Nanobody design against a DUF6883 domain-containing protein from Solirubrobacterales

Target sequence: MSWPPIVGDRLPRAAEAFGITEKLVTYSLNIDHPDGGPKAKGFEQILGITLADVDHLAKTLCREVLDAVITNVRDNAPFGFVCGVRLPVTGLRERSDRVIVIQTAWHLEHADDRPRLVTAYISG

Starting nanobody, the first baseline (both chains are numbered sequentially): QVQLVESGGGLVQAGGSLRLSCAASGFIFNIIDMRWYRQAPGKEREWVAAILAKSGSTYYADSVKGRFTISRDNAKNTVYLQMNSLKPEDTAVYYCNVDVARNPDRSVNYWGQGTQVTVSA

Folding the sequences together gives this model.
Amino acid sequence: MSWPPIVGDRLPRAAEAFGITEKLVTYSLNIDHPDGGPKAKGFEQILGITLADVDHLAKTLCREVLDAVITNVRDNAPFGFVCGVRLPVTGLRERSDRVIVIQTAWHLEHADDRPRLVTAYISG
Amino acid sequence: QVQLVESGGGLVQAGGSLRLSCAASGFIFNIIDMRWYRQAPGKEREWVAAILAKSGSTYYADSVKGRFTISRDNAKNTVYLQMNSLKPEDTAVYYCNVDVARNPDRSVNYWGQGTQVTVSA
Repeated sequence: MSWPPIVGDRLPRAAEAFGITEKLVTYSLNIDHPDGGPKAKGFEQILGITLADVDHLAKTLCREVLDAVITNVRDNAPFGFVCGVRLPVTGLRERSDRVIVIQTAWHLEHADDRPRLVTAYISG
Repeated sequence: QVQLVESGGGLVQAGGSLRLSCAASGFIFNIIDMRWYRQAPGKEREWVAAILAKSGSTYYADSVKGRFTISRDNAKNTVYLQMNSLKPEDTAVYYCNVDVARNPDRSVNYWGQGTQVTVSA
């Protein structure tokens, strides 16, 4: 493992990432969240993914993050770093022929910590 | 200094009920979402429930939906987990958790020490 995390490296302990379902249900797929609602609308409009599909999206993120590389690192002192990772997501139903690369952010508080999902969204 | 102190755990027979409490200090409680997690022996910590500060909306893991209720009392800076119809598979250490970051691009997480819940068959 490497510390601090470096752009171009893989996300440390990606296989043990956590907080994914919790963040999706409370924020990124939560249409009623004041800050997350626009992200939830984006998932629905572009990929056909809603809160009802949370288990599918969580499984996709768990799988795709294993092979992804860090695209940006933000200092989160004194609480470690937030790492950006871009992940491909295939749409559902009428959007199933569509693949969009989404933005995700992962918090690493200390060396040896499991990454925790901070946000996931489709950028315009 | 952020502190989270869980209490209310114990031994209960299957079908029984327990109410967990988490007393919080060191941050502005009424603007911060609160969560419960649990960790069974030999397993990874898993999410149980969340309550949003602004809307008061509650969310639950499928394994506890309909049996557990999360609530908060802003006057007492306390979050609760009412656990009904308990099953042996609910046996775990229960933790409350908070992310006190005001900016969604940051993450500042604190965990309590946990309270043991043991459900006997």

Every structure and binding outcome here is a computational prediction, and none comes from an experiment.

1. The binder bearing Y59W/S107G is predicted to engage the target far less tightly than the baseline does. In the baseline, Y59 in CDR2 lies against target V25 and T26 and hydrogen-bonds to N30, while S107 in CDR3 hydrogen-bonds to target N76 and H107. Both swaps remove a hydroxyl, but the mutant cannot be placed reliably on the target, so the cause stays open. The baseline stands.

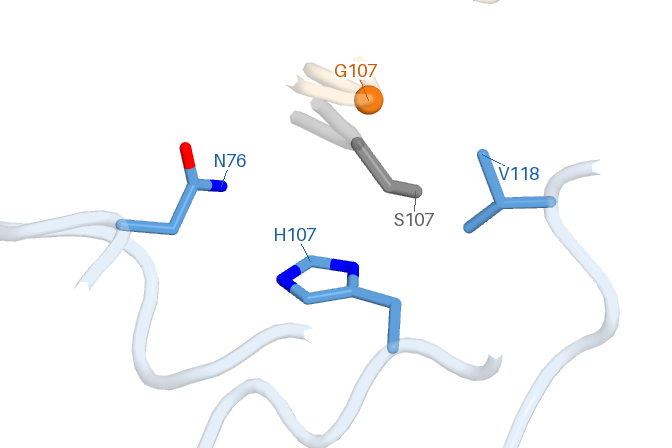
The S107G swap near target N76, H107 and V118, with the old side chain gray, the new one orange and target residues blue. Throughout, dashed lines are the polar contacts of just the one model drawn; the text counts only contacts that most of the models share.

2. Under D33P/S107G/N109Y, predicted binding is better, and the pose shifts. In CDR1, D33 had no lasting contact, whereas proline rests against target T26 and H33. G107 hydrogen-bonds through its backbone to target H107 and R116. In CDR3, N109 bonded to target R116; the longer tyrosine lies against that arginine and reaches target E22 with a hydrogen bond. Binder R35 also gains a bond to target T26, and several like-charge encounters disappear. Any of these could contribute, and all three swaps enter the baseline.

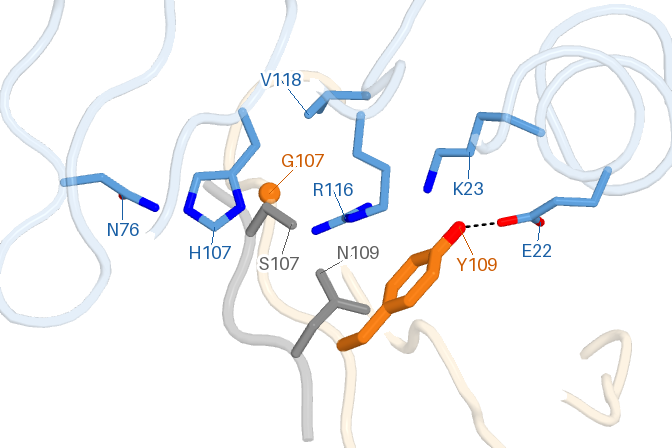
S107G and N109Y with target E22, K23, N76, H107, R116 and V118.

3. For D105Y/V108D, the predicted binding outlook is strongly negative. In CDR3, tyrosine trades D105's backbone bond to target R74 for packing against target R74, V82 and A105. V108 touched target F79, but aspartate, a poor partner for an aromatic face, makes no stable contact. Binder G107 loses its backbone bonds too, which suggests that the loop has been unseated. Neither swap is kept.

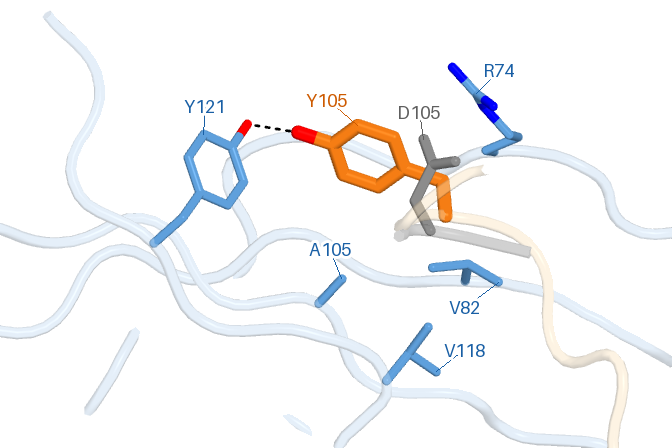
D105Y with target R74, V82, A105, V118 and Y121.

4. The P33S/R102E/N103T variant shows greatly reduced binding in the model. Serine keeps proline's contact with target T26 but misses target H33. In CDR3, R102 grazed target D35, and glutamate, which shares that aspartate's charge, makes no lasting contact. Binder position 103 stays off the target either way. Binder Y37 and Y109 also stop packing against target E22, so the damage may spread beyond the swapped sites. The baseline is unchanged.

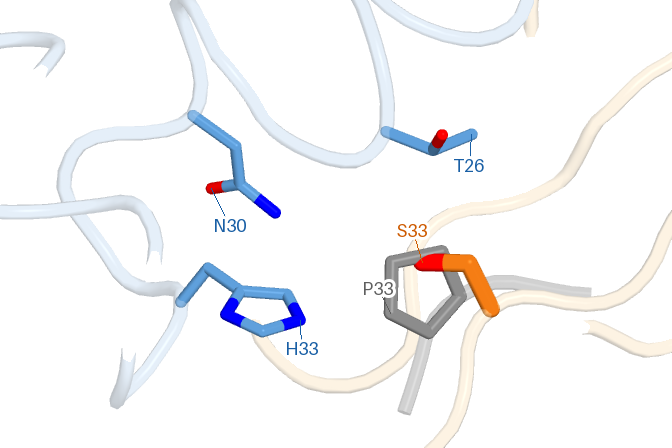
P33S with target T26, N30 and H33.

5. The binder bearing P33Q/D105E is predicted to hold the target much less tightly than the baseline does. Glutamine adds hydrogen bonds to target H33 and the T26 backbone, and glutamate keeps the backbone bond to target R74 while reaching T119. However, framework Y37 loses its contact with target F18 and its bond to E22, and binder Y109 no longer lies against E22. The new contacts apparently cannot make up for these losses, and both swaps are dropped.

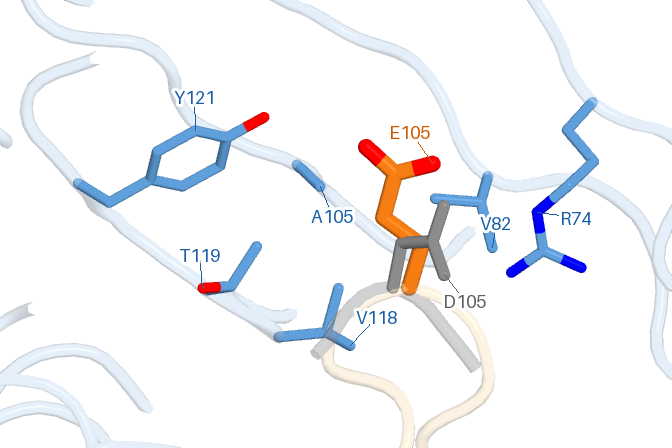
D105E with target R74, V82, A105, V118, T119 and Y121.

6. Under I31K/I32N, predicted binding is better. Of these CDR1 residues, I31 only brushed target P34, I32 had no lasting contact, and neither replacement engages the target. The contacts do not explain the gain, though polar side chains generally suit solvent better than isoleucine does. Both swaps join the baseline.

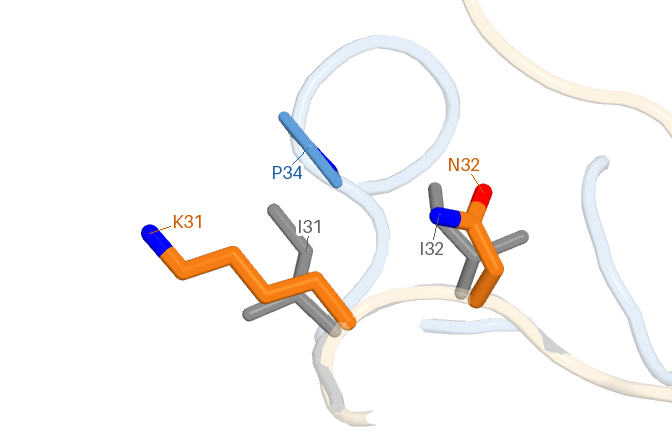
I31K and I32N with target P34.

7. For Y59W/D105I, the predicted binding outlook is positive. By now Y59 touches only target V25, and the larger tryptophan spans V25, L51 and V54, a hydrophobic patch suited to its ring. Isoleucine gives up D105's backbone bond to target R74 and settles against target F79. Binder A101 also meets target P34, and binder R102 gains a backbone bond to target D35. More buried nonpolar surface is a plausible explanation, and both swaps are carried forward. Y59W and S107G, unfavorable together in mutant 1, now coexist in the baseline, so their surroundings evidently matter.

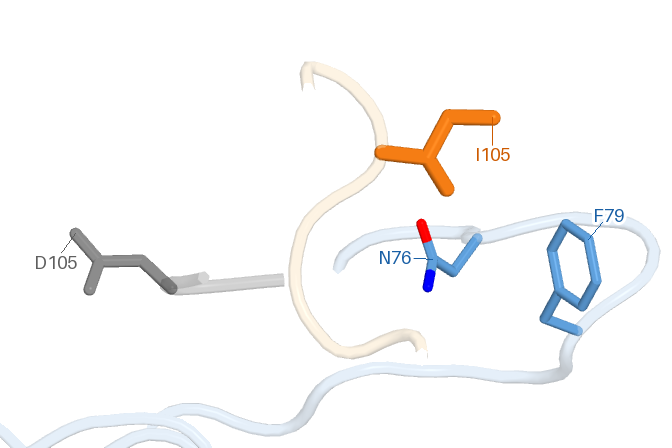
D105I with target N76 and F79, the old binder laid onto the new pose.

8. The D99W/G107Q variant shows sharply reduced binding in the model. In the baseline, D99 in CDR3 forms a salt bridge with target K23, and G107 bonds through its backbone to target R116. Tryptophan cannot supply the charge, and glutamine may crowd the close approach that glycine allows. No dependable pose emerges to test either idea, and the baseline stays.

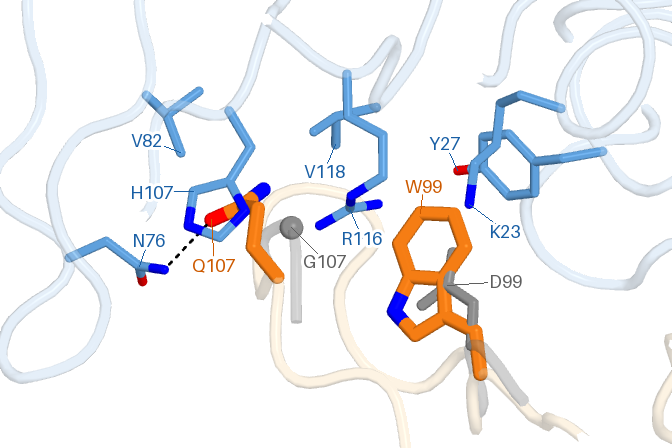
G107Q and D99W with target K23, Y27, N76, V82, H107, R116 and V118.

9. The binder bearing D99K/Y109R is predicted to engage the target far more weakly than the baseline does. D99 paired with target K23, and Y109 bonded to target E22 while lying against K23 and R116. The swaps put two positive charges where the target already has a lysine and an arginine. Repulsion is a reasonable guess, although the model finds no trustworthy pose. Neither swap is kept.

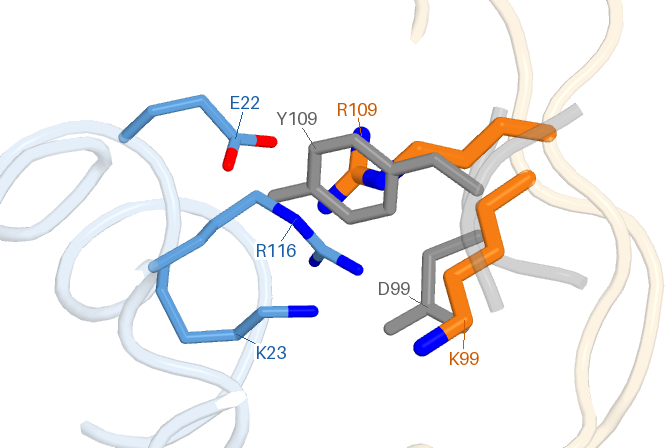
Y109R and D99K with target E22, K23 and R116.

10. Under A101W/I105V/V108L, predicted binding is worse. All three CDR3 positions keep their partners: tryptophan meets target P34 as alanine did, and the other two still touch target F79. Binder R102, however, loses both its backbone bond and its salt bridge to target D35. The bulky tryptophan next door may displace it, though the other swaps could also reshape the loop. The baseline stands.

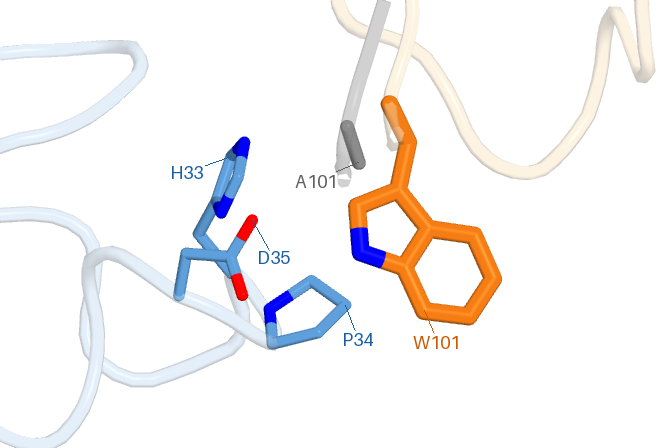
A101W with target H33, P34 and D35.

11. For D99G/I105P, the predicted binding outlook is strongly negative. Glycine removes the carboxylate that paired with target K23, and proline replaces the isoleucine that lay against target F79. One swap loosens the CDR3 backbone and the other constrains it, so the loop may change shape, but the pose is too uncertain to tell. Both are discarded.

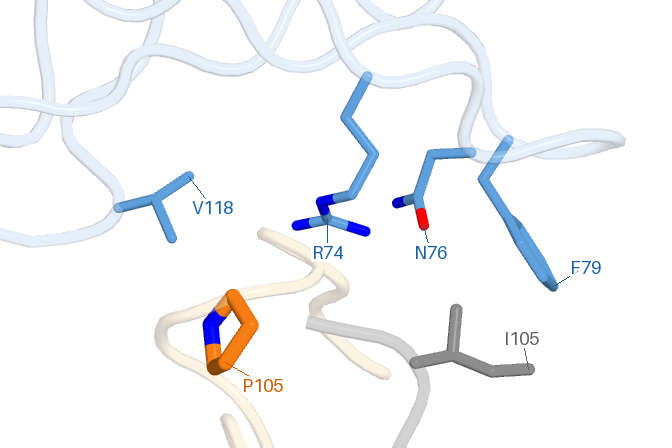
I105P with target R74, N76, F79 and V118, the mutant laid onto the earlier design's pose.

12. The A50L/G107S variant shows much poorer binding in the model. In CDR2, A50 only skimmed target T26, whereas leucine presses against V25 and T26. Serine keeps glycine's backbone bond to target R116 and adds a side-chain bond. Yet the pose shifts, binder R35 loses its salt bridge to target E22, and binder P33 leaves target H33. The added bulk may push the binder off more valuable contacts. The baseline is retained.

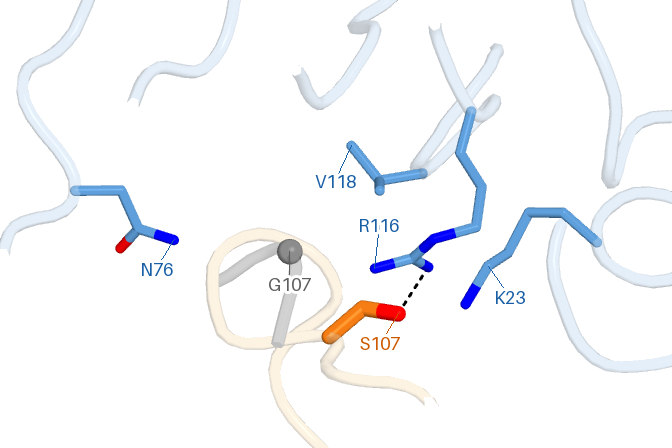
G107S with target K23, N76, R116 and V118.

13. The binder bearing K54V/W59Y is predicted to engage the target about as tightly as the baseline does. In CDR2, valine touches target D32 as lysine did, while tyrosine keeps target V25 but loses L51 and V54. Unless the swaps offset each other, neither the lysine's charge nor the tryptophan's reach matters much, which hints that D105I supplied more of mutant 7's gain. The baseline keeps K54 and W59.

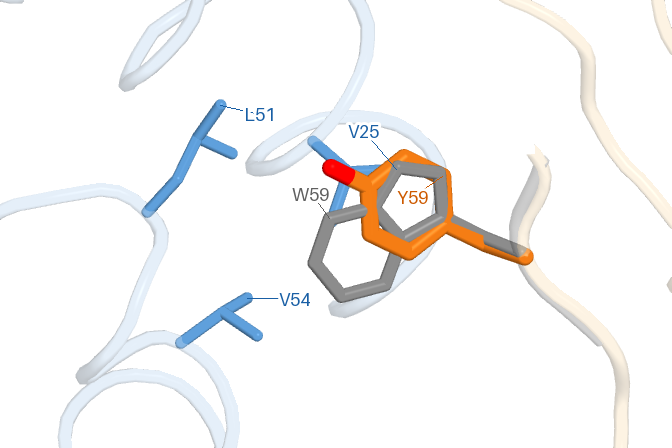
W59Y with target V25, L51 and V54.

14. Under R35D/K54R/A101K, predicted binding is far worse. R35 in CDR1 formed a salt bridge with target E22 and a hydrogen bond with T26; aspartate loses both and sets a negative charge beside E22. Binder Y37 lets go of E22 as well. R54 still touches target D32, while K101 gives up target P34 and only grazes D35. Binder R106 gains a salt bridge to target D35, but this does not compensate. The charge reversal is the likeliest cause, though it is not tested alone. No swap is kept.

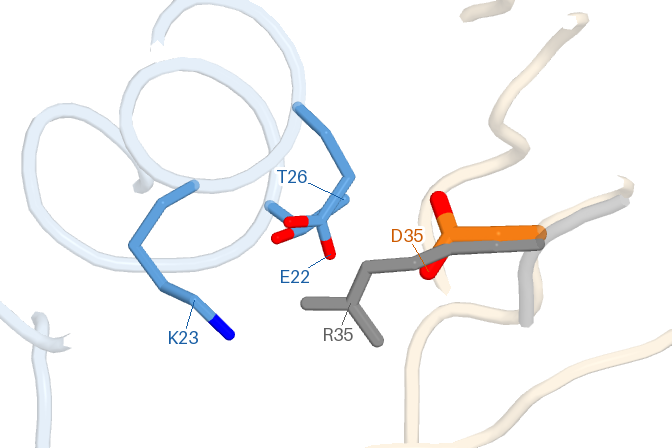
R35D with target E22, K23 and T26.

15. For K54F/G107T, the predicted binding outlook is strongly negative. Phenylalanine keeps lysine's contact with target D32. Threonine retains the backbone bond to target R116, bonds to target N76 and meets target V82, H107 and V118, but binder R106 loses its backbone bond to N76. Since position 54 appeared to tolerate valine, crowding at binder position 107 is the more plausible cause. The baseline stands.

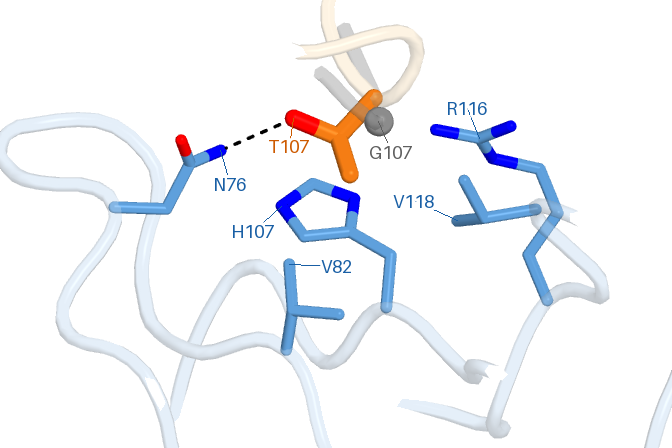
G107T with target N76, V82, H107, R116 and V118.

The best design overall is mutant 7, which carries I31K/I32N/D33P/Y59W/D105I/S107G/N109Y. It has a confidently modelled interface and is predicted to bind far better than the starting nanobody.

Final sequence: QVQLVESGGGLVQAGGSLRLSCAASGFIFNKNPMRWYRQAPGKEREWVAAILAKSGSTWYADSVKGRFTISRDNAKNTVYLQMNSLKPEDTAVYYCNVDVARNPIRGVYYWGQGTQVTVSA

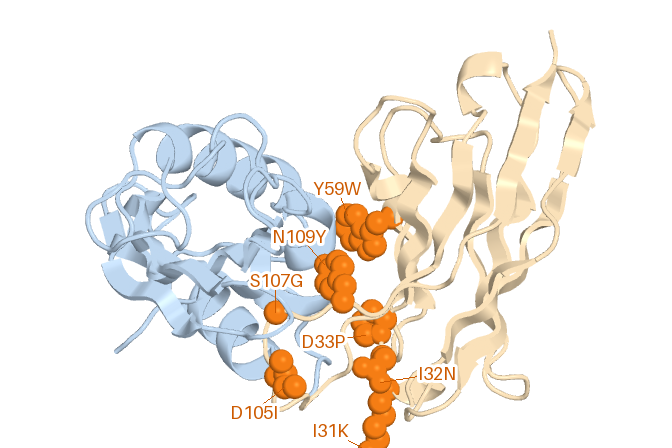
The whole final complex, with the target pale blue, the binder pale orange and the side chains that differ from the start as orange spheres.

The predictions favor a binder that complements the target helix carrying E22, K23 and T26. That means arginine at binder position 35 and tyrosines at 37 and 109 around target E22, aspartate at 99 facing target K23, and proline at 33 against target T26 and H33. In the framework, W47 adds packing against the same helix, and E44 pairs with target R13 and R114, though neither was varied.

Along CDR3, the models favor a small residue at 101 against target P34, arginine at 102 for target D35, and aliphatic side chains at 105 and 108 against target F79. Glycine at 107 appears to suit the backbone's approach to target R116. Elsewhere, either tryptophan or tyrosine seems to serve at binder position 59, and polar residues are favored at 31 and 32.

The predictions argue against negative charge beside target E22 or F79, extra positive charge near target K23 and R116, loss of binder D99, and added bulk at binder positions 50, 101 and 107. Because every mutant combines swaps, these preferences are inferences. Across them, new contacts tend to count for little when the existing bonds to target E22, D35, N76 or R116 are lost.